# Fitting a nanobody to the strands of a Haladaptatus FxLYD protein

A site built largely from β-strands poses a chemical problem: backbone groups, charges and greasy side chains lie close together, and a binder has to cover them all with one surface. Here the site belonged to an FxLYD domain-containing protein from Haladaptatus, and the binder was a nanobody.

Target sequence: MNETAGDPRTANEMVAAEALAQQDANESASPLSSLELGNHQFVVKKGYKGPTVQGTASNTGNGLLTFAEVRVRVYDDTGAQIGRYLDTTGDLTAGATWRFEVILLASAKEIAKYDIALVGIPD

Starting nanobody: EVQLVESGGGVVQPGGSLRLSCAASGSSIRFASLAWYRQAPGKQRELVALIPSSGEAESADSVKGRFTISRVNAKDTVYLQMNSLRPEDTALYYCYMRRYVRGSYVEYWGQGTLVTVSS

Here is the predicted structure of the unmutated complex.
């Protein structure tokens, strides 16, 4: 099932595509001690990009993470959650750092706070 | 070479519907964040809808409940379903894709497809 005849994508893309199909359930990803969240901050970018959360995620372990995902929840000034956003990367190798940028769609003026978490899937 | 090609734009009356399609070639969309942006004459380009590589689609407040982004990874295609169209939705609509590759994000834009809402 992981590789099929007739698909023109590369074998690496086919393996990554299979990992993402499993992510539709997204229950395999979990916090990992080897996936370390660095500094992060709310940044409103100029022009069309708008509000983001930027930061770093490092694989401090010895093995490949086939999947890494940063999850951000945003809240208004009453504490109500007004959005949930995320970004992902595949194949985060041992020692690598992902400099993530999570695009937010909620209005920058409505966002008062955010939470952030990292999850991953080891090889 | 990665290319994004939009289609489905056209002229429609207020209250009508259109479905925009964006076909990606040269790379899989599976690890990509996908979005639709629009630019009306004399206005700044704005984000309309976003769908990350995994997770939930979101639409801007101005179109929430009316526009829905979706993706079919097996076809490397992203869609924008536009319902209850209004004259203020008239704009050039751009497909956008973003991937994290070799330590940085790489962005791709389509050429745009024109949507005109007029009676």
């Amino acid at each position: 099932m992981n590789e099929t005849a007739g698909d023109p994508r590369t074998a690496n893309e086919m393996v990554a595509a299979e990992a993402l199909a499993q992510q539709d359930a997204n229950e395999s990803a979990s916090p990992l001690s080897s996936l370390e969240l660095g500094n992060h901050q709310f940044v409103v970018k100029k022009g069309y990009k708008g509000p983001t959360v930027q930061g770093t995620a490092s694989n401090t372990g010895n093995g490949l993470l086939t999947f890494a995902e940063v999850r951000v929840r945003v809240y208004d000034d009453t504490g109500a959650q007004i959005g949930r956003y995320l970004d992902t990367t595949g194949d985060l190798t041992a020692g690598a750092t992902w400099r993530f940028e999570v695009i937010l769609l909620a209005s920058a003026k409505e966002i008062a706070k955010y939470d952030i978490a990292l999850v991953g899937i080891p090889d | 070479e990665v290319q994004l090609v939009e289609s489905g734009g056209g002229v429609v009356q207020p209250g009508g519907s259109l479905r925009l399609s964006c076909a990606a070639s040269g790379s899989s969309i599976r690890f990509a964040s996908l979005a639709w942006y629009r630019q009306a004459p004399g206005k700044q380009r704005e984000l309309v809808a976003l769908i990350p590589s995994s997770g939930e689609a979101e639409s801007a407040d101005s179109v929430k409940g009316r526009f829905t982004i979706s993706r079919v990874n097996a076809k490397d295609t992203v869609y924008l379903q536009m319902n209850s169209l209004r004259p203020e939705d008239t704009a050039l609509y751009y497909c956008y894709m973003r991937r994290y590759v070799r330590g940085s994000y790489v962005e791709y834009w389509g050429q745009g497809t024109l949507v005109t809402v007029s009676s």

Every structure and every effect on binding was computed by a predictive model, and none was measured. Residues are numbered sequentially along each chain, not by an antibody scheme. Each mutant was made from, and compared with, the best design so far, called the baseline.

## 1. Phe31→Leu

Phe31→Leu was predicted to weaken binding greatly. In CDR1, the phenylalanine had rested against the target's Gly90, whereas the mutant could not be placed reliably on the target. Glycine leaves the backbone exposed, and a flat ring may cover such a spot better than a branched leucine.

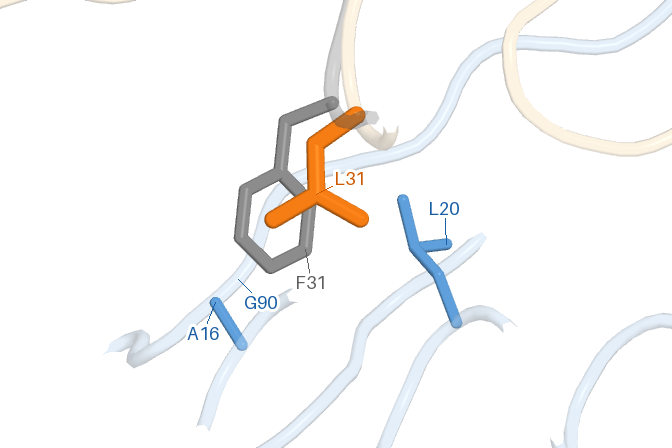
Phe31→Leu overlaid on the earlier pose, with the old side chain gray, the new one orange, and target residues Ala16, Leu20 and Gly90 blue. Throughout, dashed lines are the polar contacts of just the one model drawn; a bond that most other predictions lack is treated as absent in the text.

## 2. Tyr105→Thr

Taken on its own, Tyr105→Thr appeared to disfavor binding strongly in the model. This CDR3 tyrosine had lain against the target's Asp87, Phe100 and Glu101, hydrogen-bonding to Asp87 and the Glu101 backbone. No trustworthy pose emerged for the mutant. Threonine kept a hydroxyl but probably lacked the ring's reach and surface.

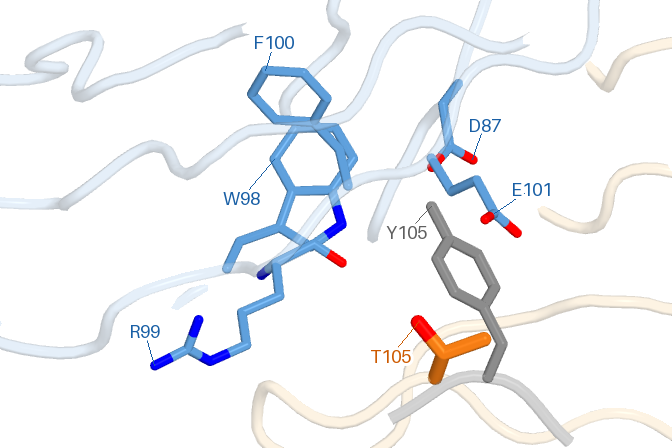
Tyr105→Thr beside target residues Asp87, Trp98, Arg99, Phe100 and Glu101.

## 3. Ser53→Gly

As a result of Ser53→Gly, predicted affinity was gained, and this mutant became the baseline. The CDR2 serine had hydrogen-bonded to the target's Thr88, and glycine did so through its backbone. The binder's Phe31 also gained a backbone hydrogen bond to Thr88 and contacts with the target's Phe67 and Thr89. Removing a side chain may have let both loops settle closer to the strands.

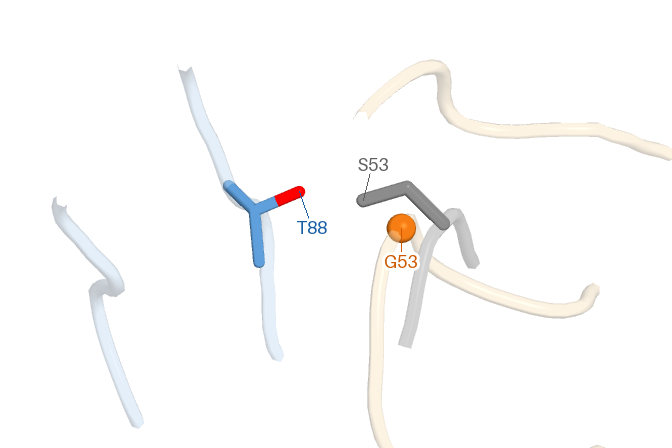
Ser53→Gly beside the target's Thr88.

## 4. Glu107→Asp

With Glu107→Asp in place, the binder was predicted to underperform the baseline. The CDR3 glutamate had formed a salt bridge with Lys49 in a target loop, but aspartate found no lasting partner. The charge was the same, so being one methylene shorter was the likely problem.

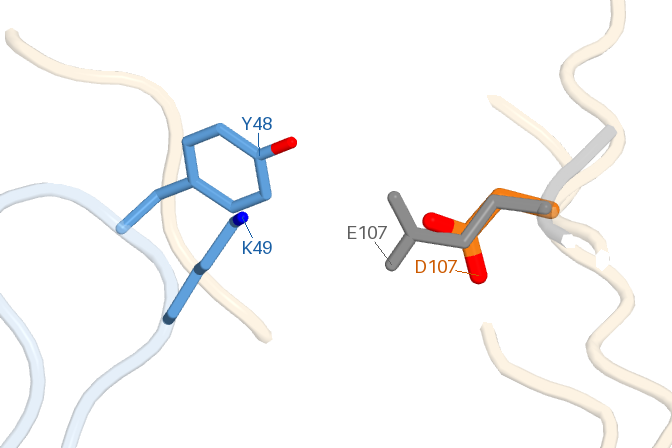
Glu107→Asp with target residues Tyr48 and Lys49.

## 5. Glu107→Lys

For the binder carrying Glu107→Lys, the modelled association was heavily disfavored relative to the baseline. The model could not settle on a bound arrangement. Reversing the charge presumably turned attraction to the target's Lys49 into repulsion. Together with the aspartate mutant, this suggested that both charge and length mattered.

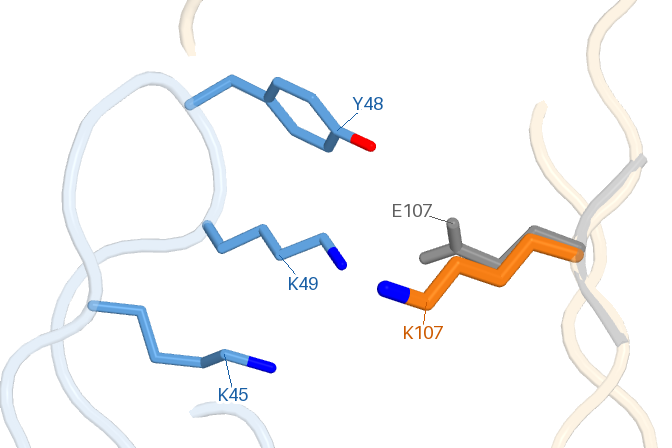
Glu107→Lys overlaid on the earlier pose, near target residues Lys45, Tyr48 and Lys49.

## 6. Ser33→Thr and Leu34→Met

Ser33→Thr and Leu34→Met, both in CDR1, together strengthened predicted binding and were carried forward. Threonine preserved the serine's hydrogen bond to the target's Asp87, while position 34 had no consistent target contact before or after.

Elsewhere, the binder's Glu107 gained a hydrogen bond and packing with the target's Tyr48. The binder's Tyr100 shifted its packing from the target's Arg99 to Thr89, which the binder's Phe31 no longer touched. A subtle loop adjustment seemed plausible, but neither substitution could be credited alone.

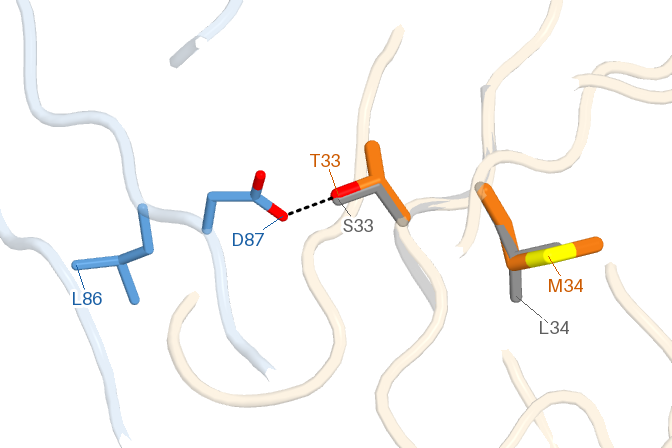
Ser33→Thr and Leu34→Met near target residues Leu86 and Asp87, with the old binder overlaid on the new pose.

## 7. Ser54→Leu

By itself, Ser54→Leu appeared to disfavor modelled binding. The CDR2 serine had hydrogen-bonded to the target's Glu69. Leucine instead leaned on the target's Asn26 and Phe67, and the binder's Glu107 lost its packing against the target's Tyr48. The new contacts apparently did not repay depriving a carboxylate of its partner.

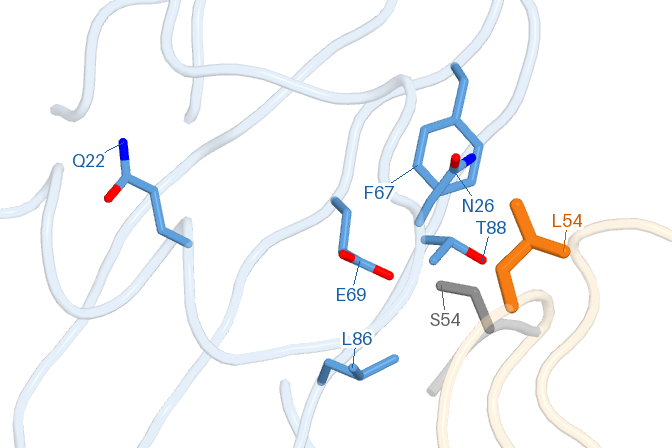
Ser54→Leu among target residues including Asn26, Phe67 and Glu69.

## 8. Arg98→Asn

Arg98→Asn led to a loss of computed affinity. The CDR3 arginine had formed salt bridges with the target's Asp87 and Glu101, hydrogen-bonded to the Glu101 backbone and lain against Ile103. Asparagine only grazed the target's Lys49 and Ile103. Short and neutral, it probably could not replace a cation spanning two acids.

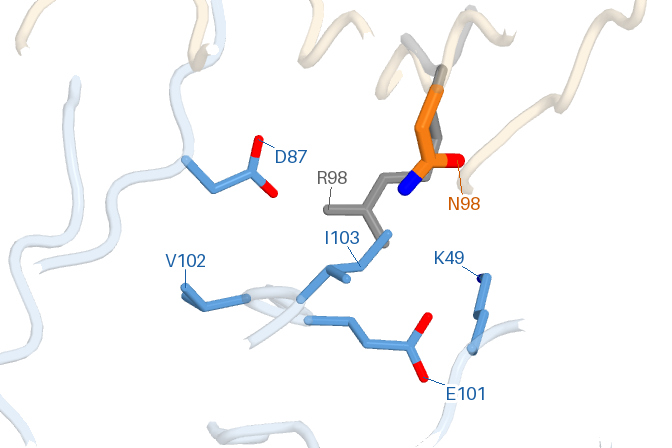
Arg98→Asn with target residues Lys49, Asp87, Glu101, Val102 and Ile103.

## 9. Arg30→Tyr

With Arg30→Tyr in place, the binder was predicted to roughly match the baseline, and the substitution was not kept. Neither residue engaged the target consistently, which likely explained the indifference. Belonging to CDR1 did not guarantee a place in the interface.

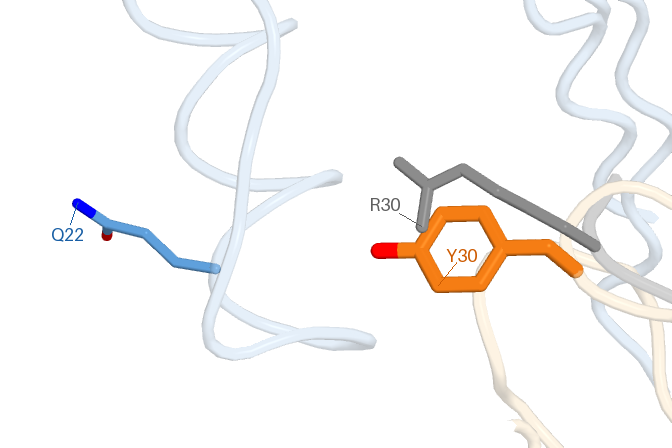
Arg30→Tyr with the target's Gln22.

## 10. Leu50→Phe and Ser54→Gly

For the binder carrying Leu50→Phe and Ser54→Gly in CDR2, predicted association was less favorable than for the baseline. Leucine had touched the target's Ile103, and phenylalanine reached its Tyr85 and Leu105 as well. Glycine, however, gave up the hydrogen bond to the target's Glu69.

The pose also shifted. Among other changes, the binder's Arg30 gained a salt bridge to the target's Asp24, and the binder's Glu107 lost hold of the target's Tyr48. The missing serine hydroxyl was a reasonable suspect, though the two substitutions were not separated.

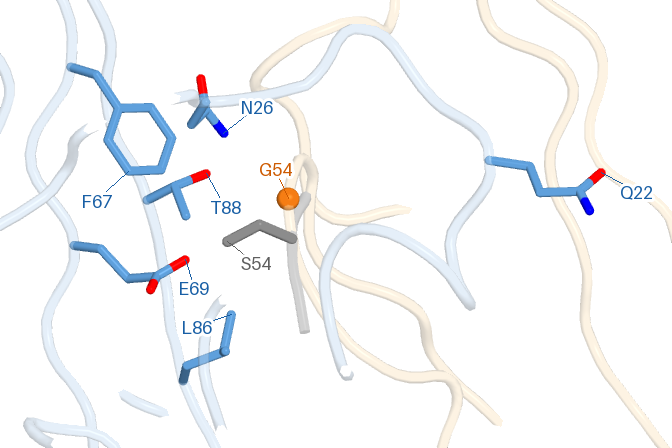
Ser54→Gly among target residues including Asn26, Glu69 and Thr88.

## 11. Ser54→Met

Ser54→Met weakened computed binding. Like leucine, methionine exchanged the hydrogen bond to the target's Glu69 for contact with its Asn26 and Phe67. The binder's Phe31 and Glu107 also lost their packing against the target's Gly90 and Tyr48, respectively. Every replacement at position 54 had removed the hydroxyl, suggesting that Glu69 preferred a donor there.

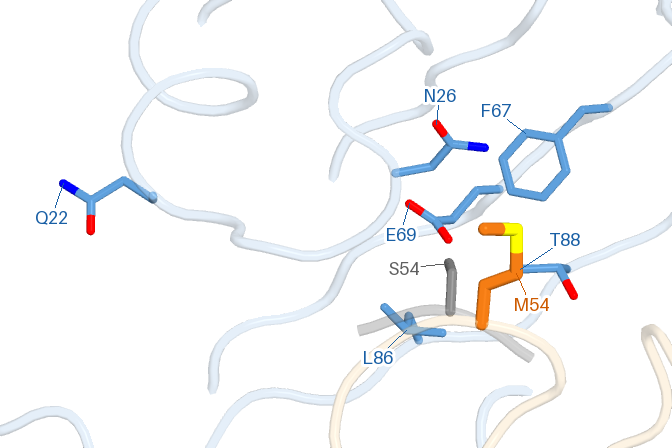
Ser54→Met among target residues including Asn26, Phe67 and Glu69.

## 12. Leu50→Met and Glu56→Asp

Taken together, Leu50→Met and Glu56→Asp appeared about binding-neutral in the model and were not retained. In CDR2, methionine added the target's Tyr85 and Leu105 to the existing Ile103 contact, while aspartate preserved the salt bridge to the target's Arg84. Unlike at position 107, the shorter acid still reached its partner. Both substitutions may have been harmless, or their effects may have cancelled.

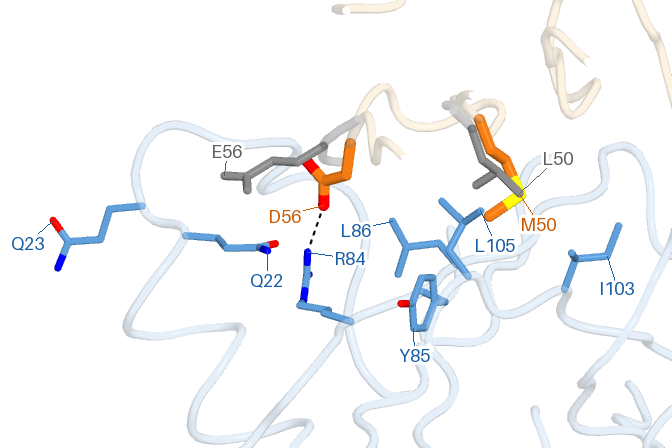
Leu50→Met and Glu56→Asp with target residues including Arg84, Tyr85, Ile103 and Leu105.

## 13. Glu58→Trp

As a result of Glu58→Trp, predicted affinity was lost. The CDR2 glutamate had rested on the target's Tyr85, whereas tryptophan lay against its Leu105. A like-charge approach between the binder's Asp61 and the target's Glu110 disappeared, but the binder also lost Glu107's hydrogen bond to the target's Tyr48 and Tyr100's contact with the target's Thr89. The bulky indole may have disturbed the fit at a distance.

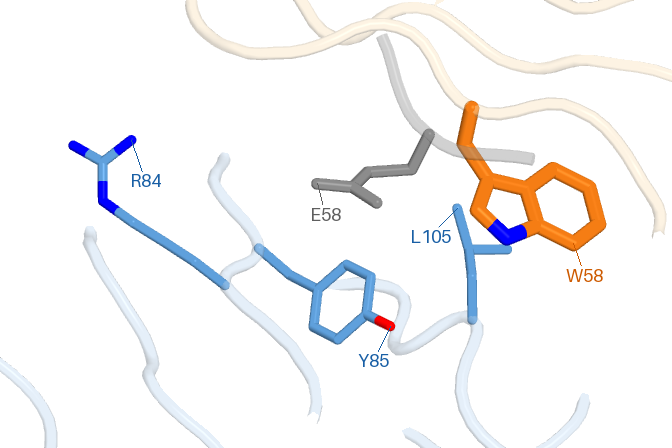
Glu58→Trp with target residues Arg84, Tyr85 and Leu105.

## 14. Ser59→Val

With Ser59→Val in place, the binder was expected to bind about as well as the baseline, which stayed unchanged. Both residues merely brushed the target's Leu105, so this CDR2 position probably sat too far out for added hydrophobicity to matter.

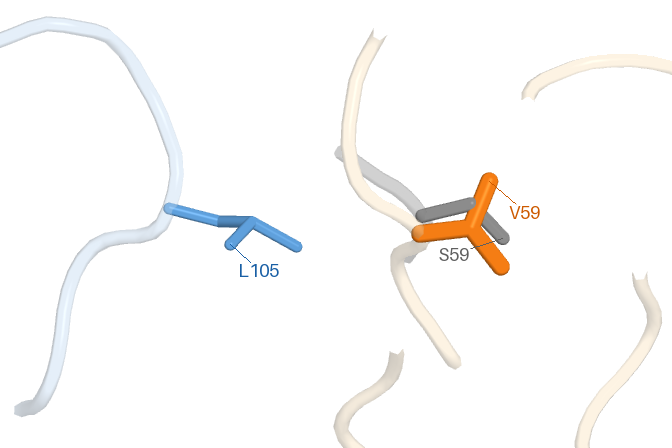
Ser59→Val beside the target's Leu105.

## 15. Glu58→Asn

For the binder carrying Glu58→Asn, the modelled association was strongly favored over the baseline, and the substitution was kept. Asparagine maintained contact with the target's Tyr85 and added a hydrogen bond to the backbone of its Arg84. The binder's Phe31 and Glu56 gained packing against the target's Thr89 and Leu86, respectively, and the binder's Gly53 gained backbone hydrogen bonding to the target's Thr88.

An amide can donate a hydrogen bond to a backbone carbonyl, which a carboxylate cannot. Since tryptophan had also removed the charge, the benefit more likely came from a compact, well-placed polar group than from neutrality alone.

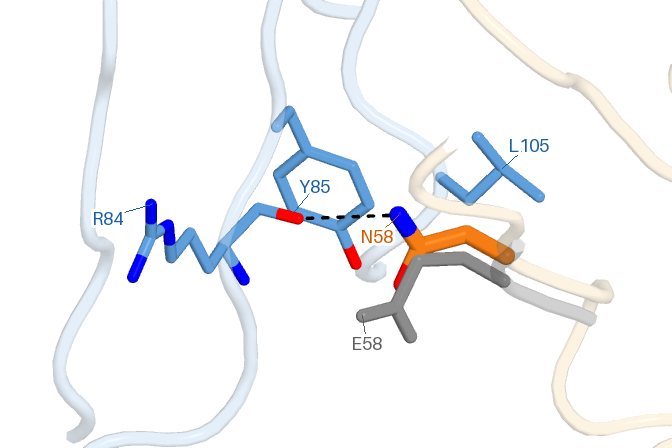
Glu58→Asn with target residues Arg84, Tyr85 and Leu105.

## What the target wanted from a binder

The best design combined Ser33→Thr, Leu34→Met, Ser53→Gly and Glu58→Asn. It was predicted to bind far better than the starting nanobody, with a confidently modelled interface.

Final sequence: EVQLVESGGGVVQPGGSLRLSCAASGSSIRFATMAWYRQAPGKQRELVALIPGSGEANSADSVKGRFTISRVNAKDTVYLQMNSLRPEDTALYYCYMRRYVRGSYVEYWGQGTLVTVSS

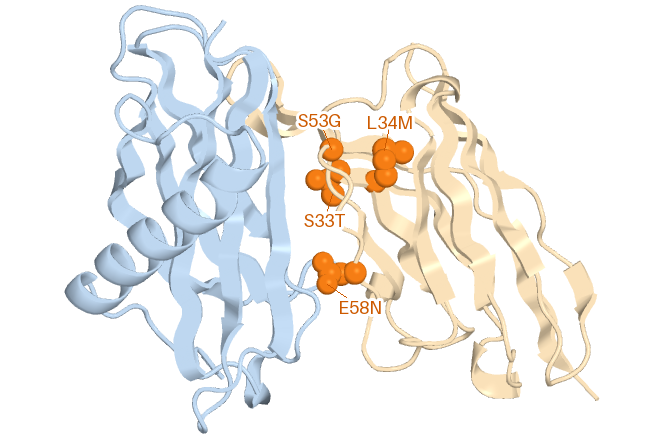
The final complex, with the target pale blue, the binder pale orange and the substituted side chains shown as orange spheres.

The predictions favored aromatic rings at binder positions 31 and 105, a long cation at 98 between the target's Asp87 and Glu101, and an acid at 107 long enough to reach the target's Lys49. Along the strands, they favored small hydrogen-bonding residues: the binder's Thr33 (tested only alongside Met34), Gly53, Ser54 and Asn58, facing the target's Asp87, Thr88, Glu69 and Arg84 backbone, respectively.

Binder positions 30 and 59 tolerated the substitutions tried, as did Met50 paired with Asp56. The predictions argued against trimming the large side chains at 31, 98 and 105, shortening or reversing the acid at 107, and placing hydrophobic bulk at 54 or 58.